The starting design was an antibody Fv, modelled against a PepSY domain-containing protein from Massilia, with its heavy-chain loops lying across the target's strands and C-terminal loop.

Target: MIAGALIAVLSGAACANPVHMTLAKMTQTKRKAALGEAVTDAGIKCIGIKRAIYQGSDERDTALWSARCVDGRLFAVEIDSDAQGTTRVQRCKSRKRGASNCKFKGRF

Starting design: VH: EVQLVESGGGLVQPGRSLRLSCTASGFTLSKYWMDWVRQAPGKGLEWVAEIEHLDDLIHTEYAESVKGRFTISRDDSKSIVYLQMNSLRTEDTALYYCTRLRLKSESGNYYYITDVWGKGTTVTVSS VL: DIQMTQSPSSVSASVGDRVTITCRASQSIDDDLNWYQQKPGKAPKLLIYKASTLQSGVPSRFSGSGSGTDFTLTISSLQPEDFASYFCQQEYEQPITFGGGTKVEME

In silico complex, binder last:
Amino acid sequence: MIAGALIAVLSGAACANPVHMTLAKMTQTKRKAALGEAVTDAGIKCIGIKRAIYQGSDERDTALWSARCVDGRLFAVEIDSDAQGTTRVQRCKSRKRGASNCKFKGRF
Amino acid sequence: EVQLVESGGGLVQPGRSLRLSCTASGFTLSKYWMDWVRQAPGKGLEWVAEIEHLDDLIHTEYAESVKGRFTISRDDSKSIVYLQMNSLRTEDTALYYCTRLRLKSESGNYYYITDVWGKGTTVTVSS
Amino acid sequence: DIQMTQSPSSVSASVGDRVTITCRASQSIDDDLNWYQQKPGKAPKLLIYKASTLQSGVPSRFSGSGSGTDFTLTISSLQPEDFASYFCQQEYEQPITFGGGTKVEME
Repeated sequence: MIAGALIAVLSGAACANPVHMTLAKMTQTKRKAALGEAVTDAGIKCIGIKRAIYQGSDERDTALWSARCVDGRLFAVEIDSDAQGTTRVQRCKSRKRGASNCKFKGRF
Repeated sequence: EVQLVESGGGLVQPGRSLRLSCTASGFTLSKYWMDWVRQAPGKGLEWVAEIEHLDDLIHTEYAESVKGRFTISRDDSKSIVYLQMNSLRTEDTALYYCTRLRLKSESGNYYYITDVWGKGTTVTVSS
Repeated sequence: DIQMTQSPSSVSASVGDRVTITCRASQSIDDDLNWYQQKPGKAPKLLIYKASTLQSGVPSRFSGSGSGTDFTLTISSLQPEDFASYFCQQEYEQPITFGGGTKVEME
């Protein structure tokens, strides 16, 4: 079994954020589906993700993905670095109205 | 210690090409968006280009003054960011900095700060 | 594009002086304003982000204030190591843009 090698990998390369690393290696189609499931699991109905961009990770290695639903709504999907990849979803407010909570980079 | 070290600058004639490298150490490059920013002699700072970390799609942005001539790229396995500069002009003469953008996440507010700069590499475009 | 106008362009000051530098944006940028210090031949150093938040390791004699269009960097008691150039930068929208800088030099 890989328990000993897994511990070394988790404390080295993989322990940064294993769920994020899985998401980052997916094809665009599978990634959109996974992020769509995260949005739906948070109680938000979204038929599909139109575009998703990795925005970076914070000091705790929590990964941030921006995800735009086909209906135009924009979401922040936070994925913690724990083994389960604890996930939080927040809706982004319009940037043009000031007080925007999501100053994301990249084209949507 | 977090460091960015630029290299590849030099003296070149107009119309020639040059490739800058930015070597990152002390952090995982693949987690960060990276910029190039330049400063012409006696002038202010001008943003040049930005590259996202990741996925099947590389997302890049360029200042209007360099679009079509400059290409930003990255090799995360080597921890290097590149700036390929083609069709160089005298107005491209500057000190070129590589910069790191840190994501801040505060109670559902998400934004970036430029928290690390290199010392720069000088590009002189002159006949 | 958002224009950042910084003043004064230079200031002559002595150790112990209070120095104030201003930055004005051509449109509201909320508090998305950063301040940097740059010494000759050295990398720029982030001092303040989000208008008023001190970066880790920056001395408390530095402070920032403002929101909307008008912003101020203050050095409460100038030290010998503070003779440098200072510039502001908006991060409200692309392209990110910088102020023209203020050189703080010894009188």

All structures and binding changes were computed, and none was measured in the laboratory. The prefixes H: and L: mark the binder's heavy and light chains, each numbered sequentially, and unprefixed residues belong to the target.

CDR-H3 supplied much of the interface, with H:Tyr110 against Leu64 and Glu78, H:Tyr111 against Lys103, and H:Tyr112 against Gln55 and Lys105. H:Trp33 and H:Glu50 also met Lys105.

## Variant 1

The edits were H:Tyr111 to Phe and H:Tyr112 to Arg. The first tyrosine had rested on Lys103, while the second hydrogen-bonded to Gln55 and lay against Lys105. The variant was predicted to bind worse. It could not be placed reliably, so contacts offered no explanation, although arginine may have been repelled by Lys105.

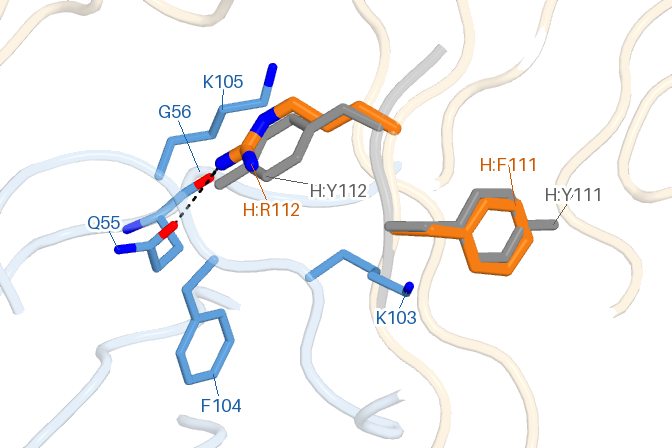
H:Tyr111 to Phe and H:Tyr112 to Arg near Gln55, Lys103 and Lys105, with old side chains gray, new ones orange and target residues blue. Each close-up shows one of several predicted models, with close polar atoms joined by dashes; the discussion ignores those that don't recur across predictions.

## Variant 2

H:Glu52 to Asn and H:Ser105 to Thr replaced residues that only grazed the target, the first at Tyr54 and the second at Asp58 and Glu78. With these edits, the binder was predicted to bind far better, and it became the reference, the design on which later edits were made. The asparagine hydrogen-bonded to the Tyr54 backbone and the threonine to Asp58. Either bond, or both, could explain the gain.

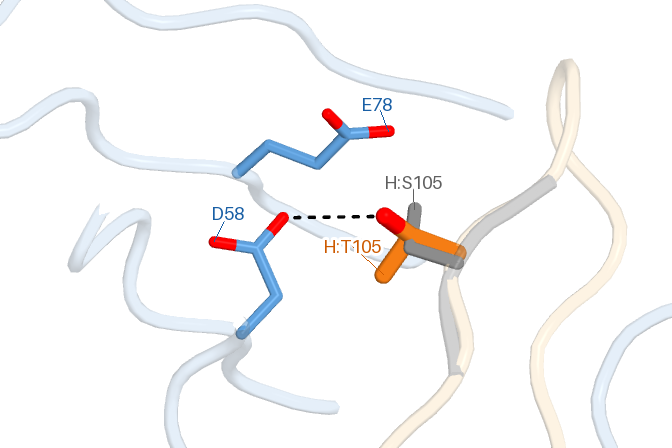
H:Ser105 to Thr near Asp58 and Glu78.

## Variant 3

L:Glu91 to Asp and L:Glu93 to Asp shortened two CDR-L3 acids. The first had brushed Lys105, and the second had no lasting contact. This variant was expected to bind more tightly than the reference, and both edits were kept. L:Asp91 only skimmed Lys103 and L:Asp93 stayed free, while H:Trp33 gained contact with Gly106. These small shifts did not clearly explain the improvement.

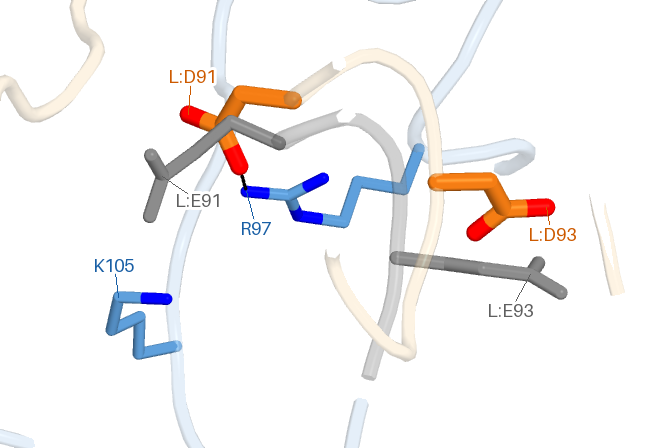
L:Glu91 to Asp and L:Glu93 to Asp, with Arg97 and Lys105.

## Variant 4

H:Thr28 to Met, at a position without stable contacts, accompanied H:Tyr112 to Asp, which removed the ring lying against Gln55 and Lys105. Modelling indicated a much weaker interface. The aspartate still touched Lys105 but lost both hydrogen bonds to Gln55, suggesting that a complementary charge could not replace the tyrosine's reach.

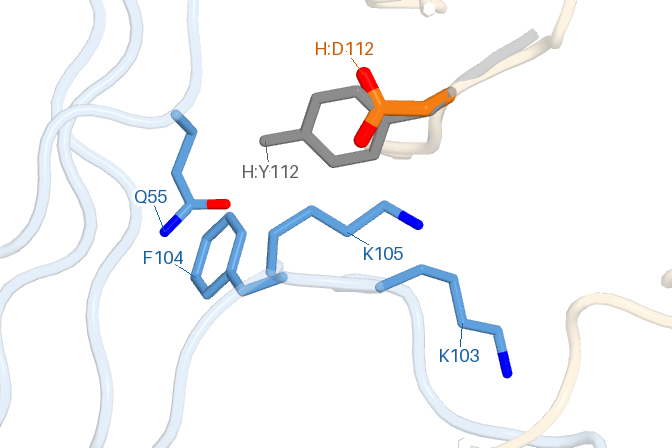
H:Tyr112 to Asp near Gln55 and Lys105.

## Variant 5

H:Lys104 to Met and H:Tyr111 to Leu altered a salt-bridge partner of Glu59 and the ring resting on Lys103. The variant was predicted to bind far worse. Neither new side chain held on to the target, so the lost charge pair and lost ring contact may both have mattered.

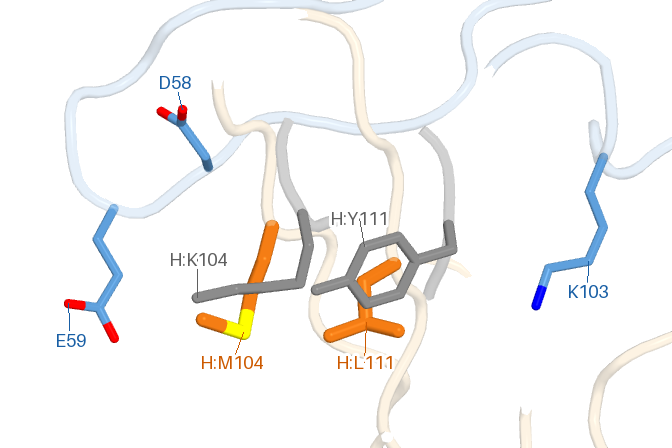
H:Lys104 to Met and H:Tyr111 to Leu, with Glu59 and Lys103.

## Variant 6

H:Leu101 to Ile and H:Tyr111 to Ser changed CDR-H3 residues that lay against Lys105 and Lys103, respectively. With both edits made, the binder was expected to bind far worse. Each replacement scarcely reached its lysine, probably because the reshaped or smaller side chain covered less of the lysine's hydrocarbon stem.

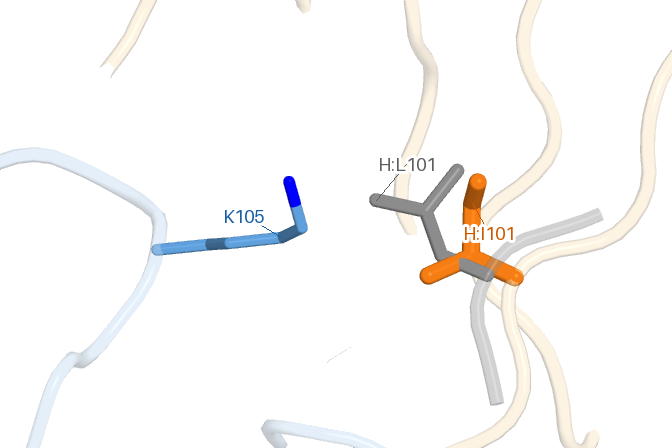
H:Leu101 to Ile beside Lys105.

## Variant 7

The edits were H:Asn109 to Arg and H:Tyr110 to Pro. The asparagine had grazed Asn101, whereas the tyrosine covered a broad patch and hydrogen-bonded to Glu78 and, backbone to backbone, to Asn101 and Lys103. This variant was predicted to bind much less tightly than the reference. Arginine found no stable partner, and proline kept only the Leu64 contact and the Lys103 bond. Proline lacks an aromatic ring and a backbone NH, which likely accounted for these losses.

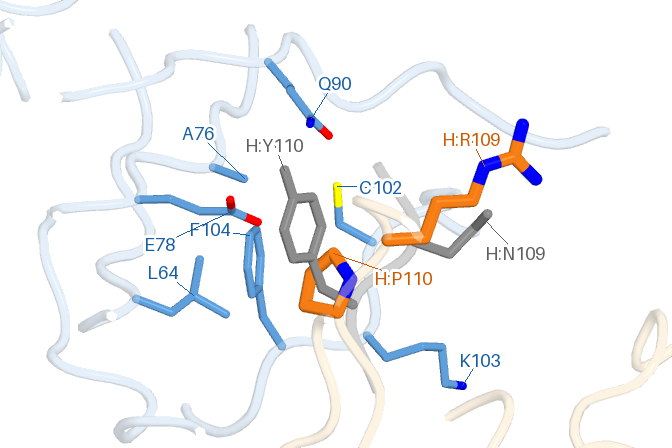
H:Asn109 to Arg and H:Tyr110 to Pro, with Leu64, Glu78 and Lys103.

## Variant 8

H:Asp56 to Arg reversed a charge paired with Arg31, and H:Leu103 to Asp placed an acid where leucine had covered Gly56, Ser57 and Leu64. The computed interface was greatly weakened. No dependable arrangement emerged, but repulsion from Arg31 and the cost of burying a charge were both plausible causes.

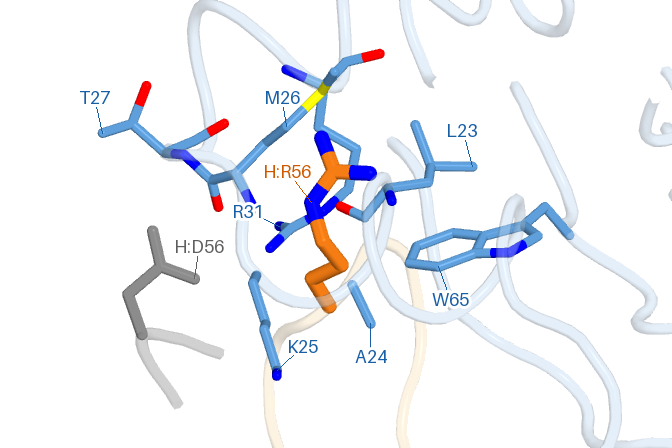
H:Asp56 to Arg, overlaid on the reference pose, near Arg31 and Trp65.

## Variant 9

L:Asp91 to Arg and L:Asp93 to Trp enlarged two residues whose only contact was a light touch of L:Asp91 on Lys103. The variant was predicted to bind far worse. Tryptophan settled against Arg97, but arginine came close to Lys105. Losing two acids and adding a positive charge probably suited this basic loop poorly.

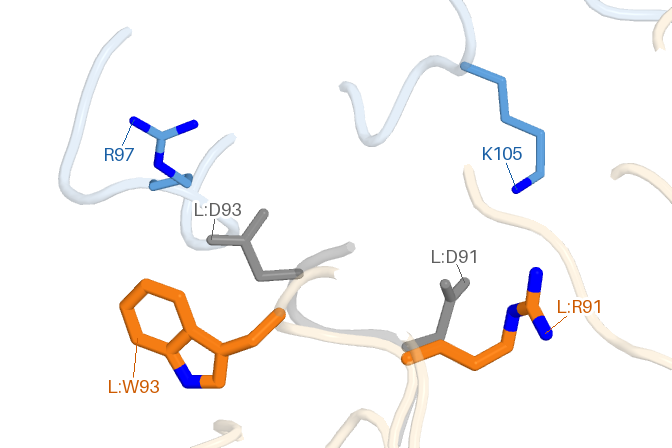
L:Asp91 to Arg and L:Asp93 to Trp near Arg97 and Lys105.

## Variant 10

H:Leu57 to Asp and H:Leu101 to Glu replaced leucines that touched Gln28 and Lys105, respectively. With these edits, the binder was predicted to bind better, and it became the reference. H:Asp57 formed a salt bridge with Arg31, H:Glu101 stayed against Lys105, and H:Asp35 gained a salt bridge to that lysine. Better charge matching was the likely reason, though neither edit was tested alone.

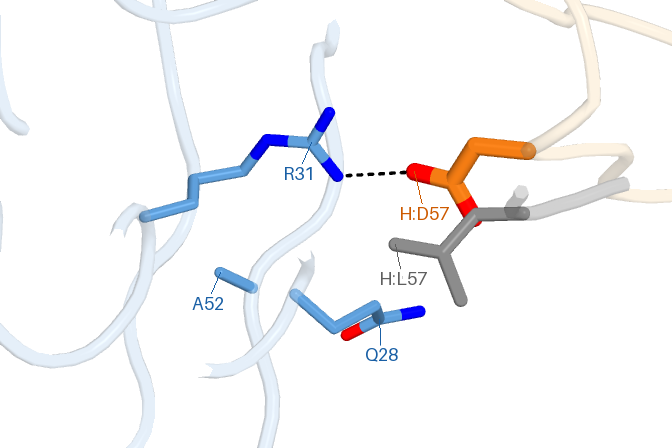
H:Leu57 to Asp near Gln28 and Arg31.

## Variant 11

H:Leu54 to Gln changed a residue resting on Tyr54 and Trp65, and H:Tyr110 to His shrank the side chain bonded to Glu78. This variant was expected to bind much less tightly than the reference. Glutamine lost touch with the aromatic pair. Histidine kept the backbone bonds but lost the Glu78 hydrogen bond and contact with Ala76 and Gln90. Poorer nonpolar coverage at both sites may have contributed.

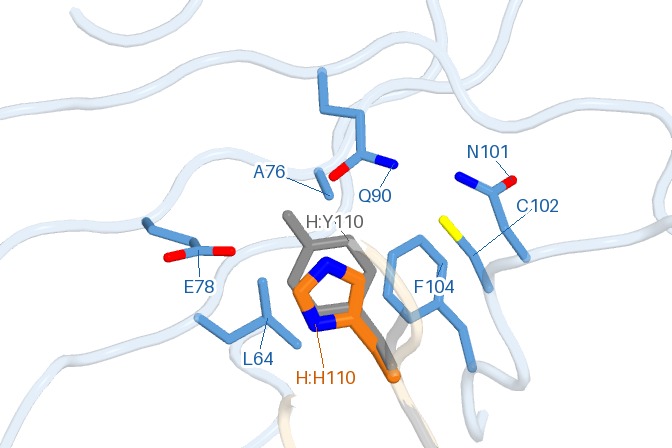
H:Tyr110 to His near Leu64, Ala76, Glu78 and Gln90.

## Variant 12

H:Thr105 to Leu and H:Tyr110 to Phe each removed a hydroxyl. The threonine had hydrogen-bonded to Asp58 and Arg60, and the tyrosine to Glu78. Modelling pointed to a far weaker interface. Both replacements still lay against the target, but those bonds disappeared, as did the backbone pairing at H:110. Nonpolar contact apparently could not compensate.

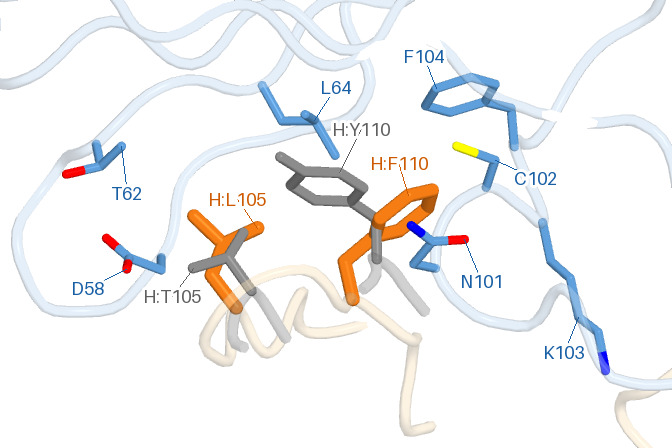
H:Thr105 to Leu and H:Tyr110 to Phe near Asp58, Leu64 and Phe104.

## Variant 13

H:Tyr110 to Pro and H:Tyr111 to Leu removed adjacent aromatic rings, one spanning Leu64, Ala76 and Glu78, the other resting on Lys103. The variant was predicted to bind far worse. Proline touched Leu64, Lys103 and Phe104 without hydrogen bonds, and leucine made no lasting contact, which likely loosened the hold of CDR-H3.

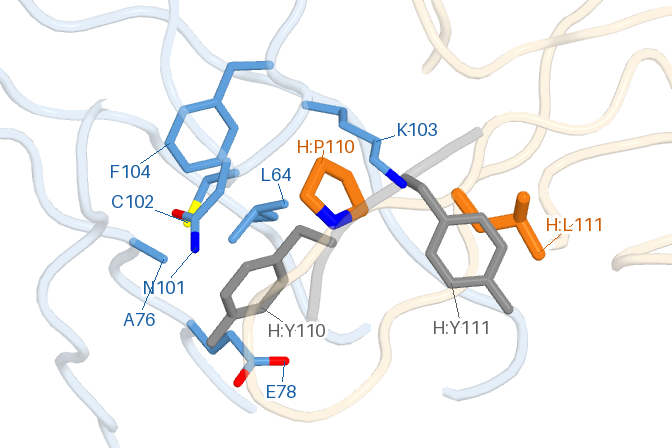
H:Tyr110 to Pro and H:Tyr111 to Leu, with Leu64, Glu78 and Lys103.

## Variant 14

The edits were H:Trp33 to Tyr and L:Asp32 to Phe. The tryptophan had bonded to the Gln55 backbone and covered Lys105 and Gly106, while the aspartate paired with Lys103. With both changed, the binder was expected to bind far worse. Tyrosine retained only Lys105, and phenylalanine touched Lys103 without offering a countercharge. Losing either polar link could have been responsible.

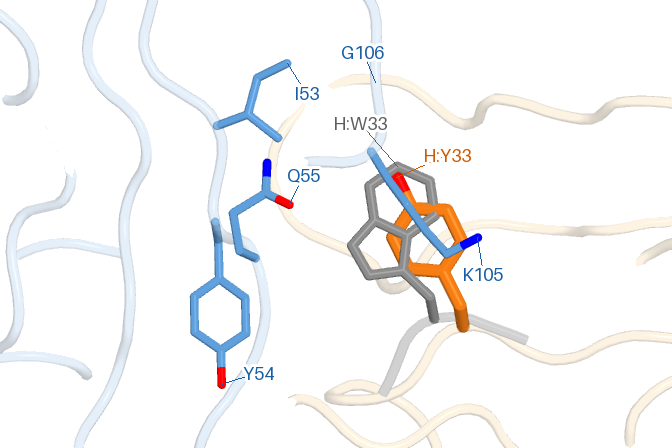
H:Trp33 to Tyr near Gln55, Lys105 and Gly106.

## The resulting design

Variant 10 was the best overall and was predicted to bind far better than the start. It carried H:Glu52 to Asn, H:Leu57 to Asp, H:Leu101 to Glu, H:Ser105 to Thr, L:Glu91 to Asp and L:Glu93 to Asp.

Final design: VH: EVQLVESGGGLVQPGRSLRLSCTASGFTLSKYWMDWVRQAPGKGLEWVAEINHLDDDIHTEYAESVKGRFTISRDDSKSIVYLQMNSLRTEDTALYYCTRERLKTESGNYYYITDVWGKGTTVTVSS VL: DIQMTQSPSSVSASVGDRVTITCRASQSIDDDLNWYQQKPGKAPKLLIYKASTLQSGVPSRFSGSGSGTDFTLTISSLQPEDFASYFCQQDYDQPITFGGGTKVEME

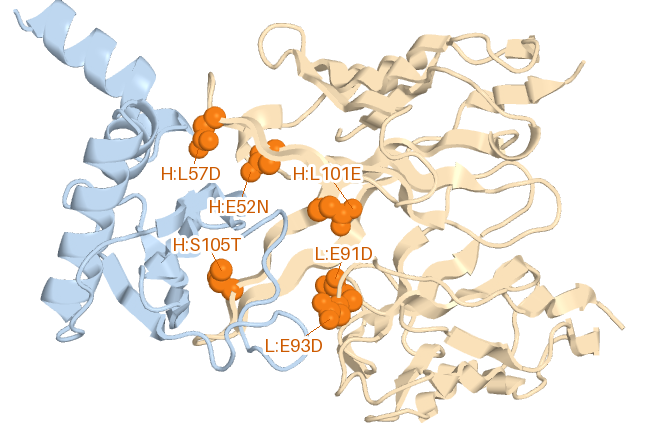
The final complex, with the target pale blue, the binder pale orange and side chains that differ from the start as orange spheres.

The predictions favored an aromatic core of H:Trp33, H:Tyr110, H:Tyr111 and H:Tyr112, which together covered Lys103 and Lys105 and hydrogen-bonded to Gln55 and Glu78. Around it, they favored leucines at H:54 and H:103, compact hydrogen-bonding residues at H:52 and H:105, and a lysine at H:104 facing Glu59. Acids suited the target's basic residues, with H:Asp57 at Arg31, L:Asp91 at Arg97, L:Asp32 at Lys103, and H:Asp35, H:Glu50 and H:Glu101 around Lys105.

Because edits came in pairs, these preferences at single positions remain inferences. The predictions argued against shrinking the aromatic core, removing its hydrogen-bonding groups, trading salt bridges for nonpolar side chains, and placing positive charge near Arg31 or Lys105.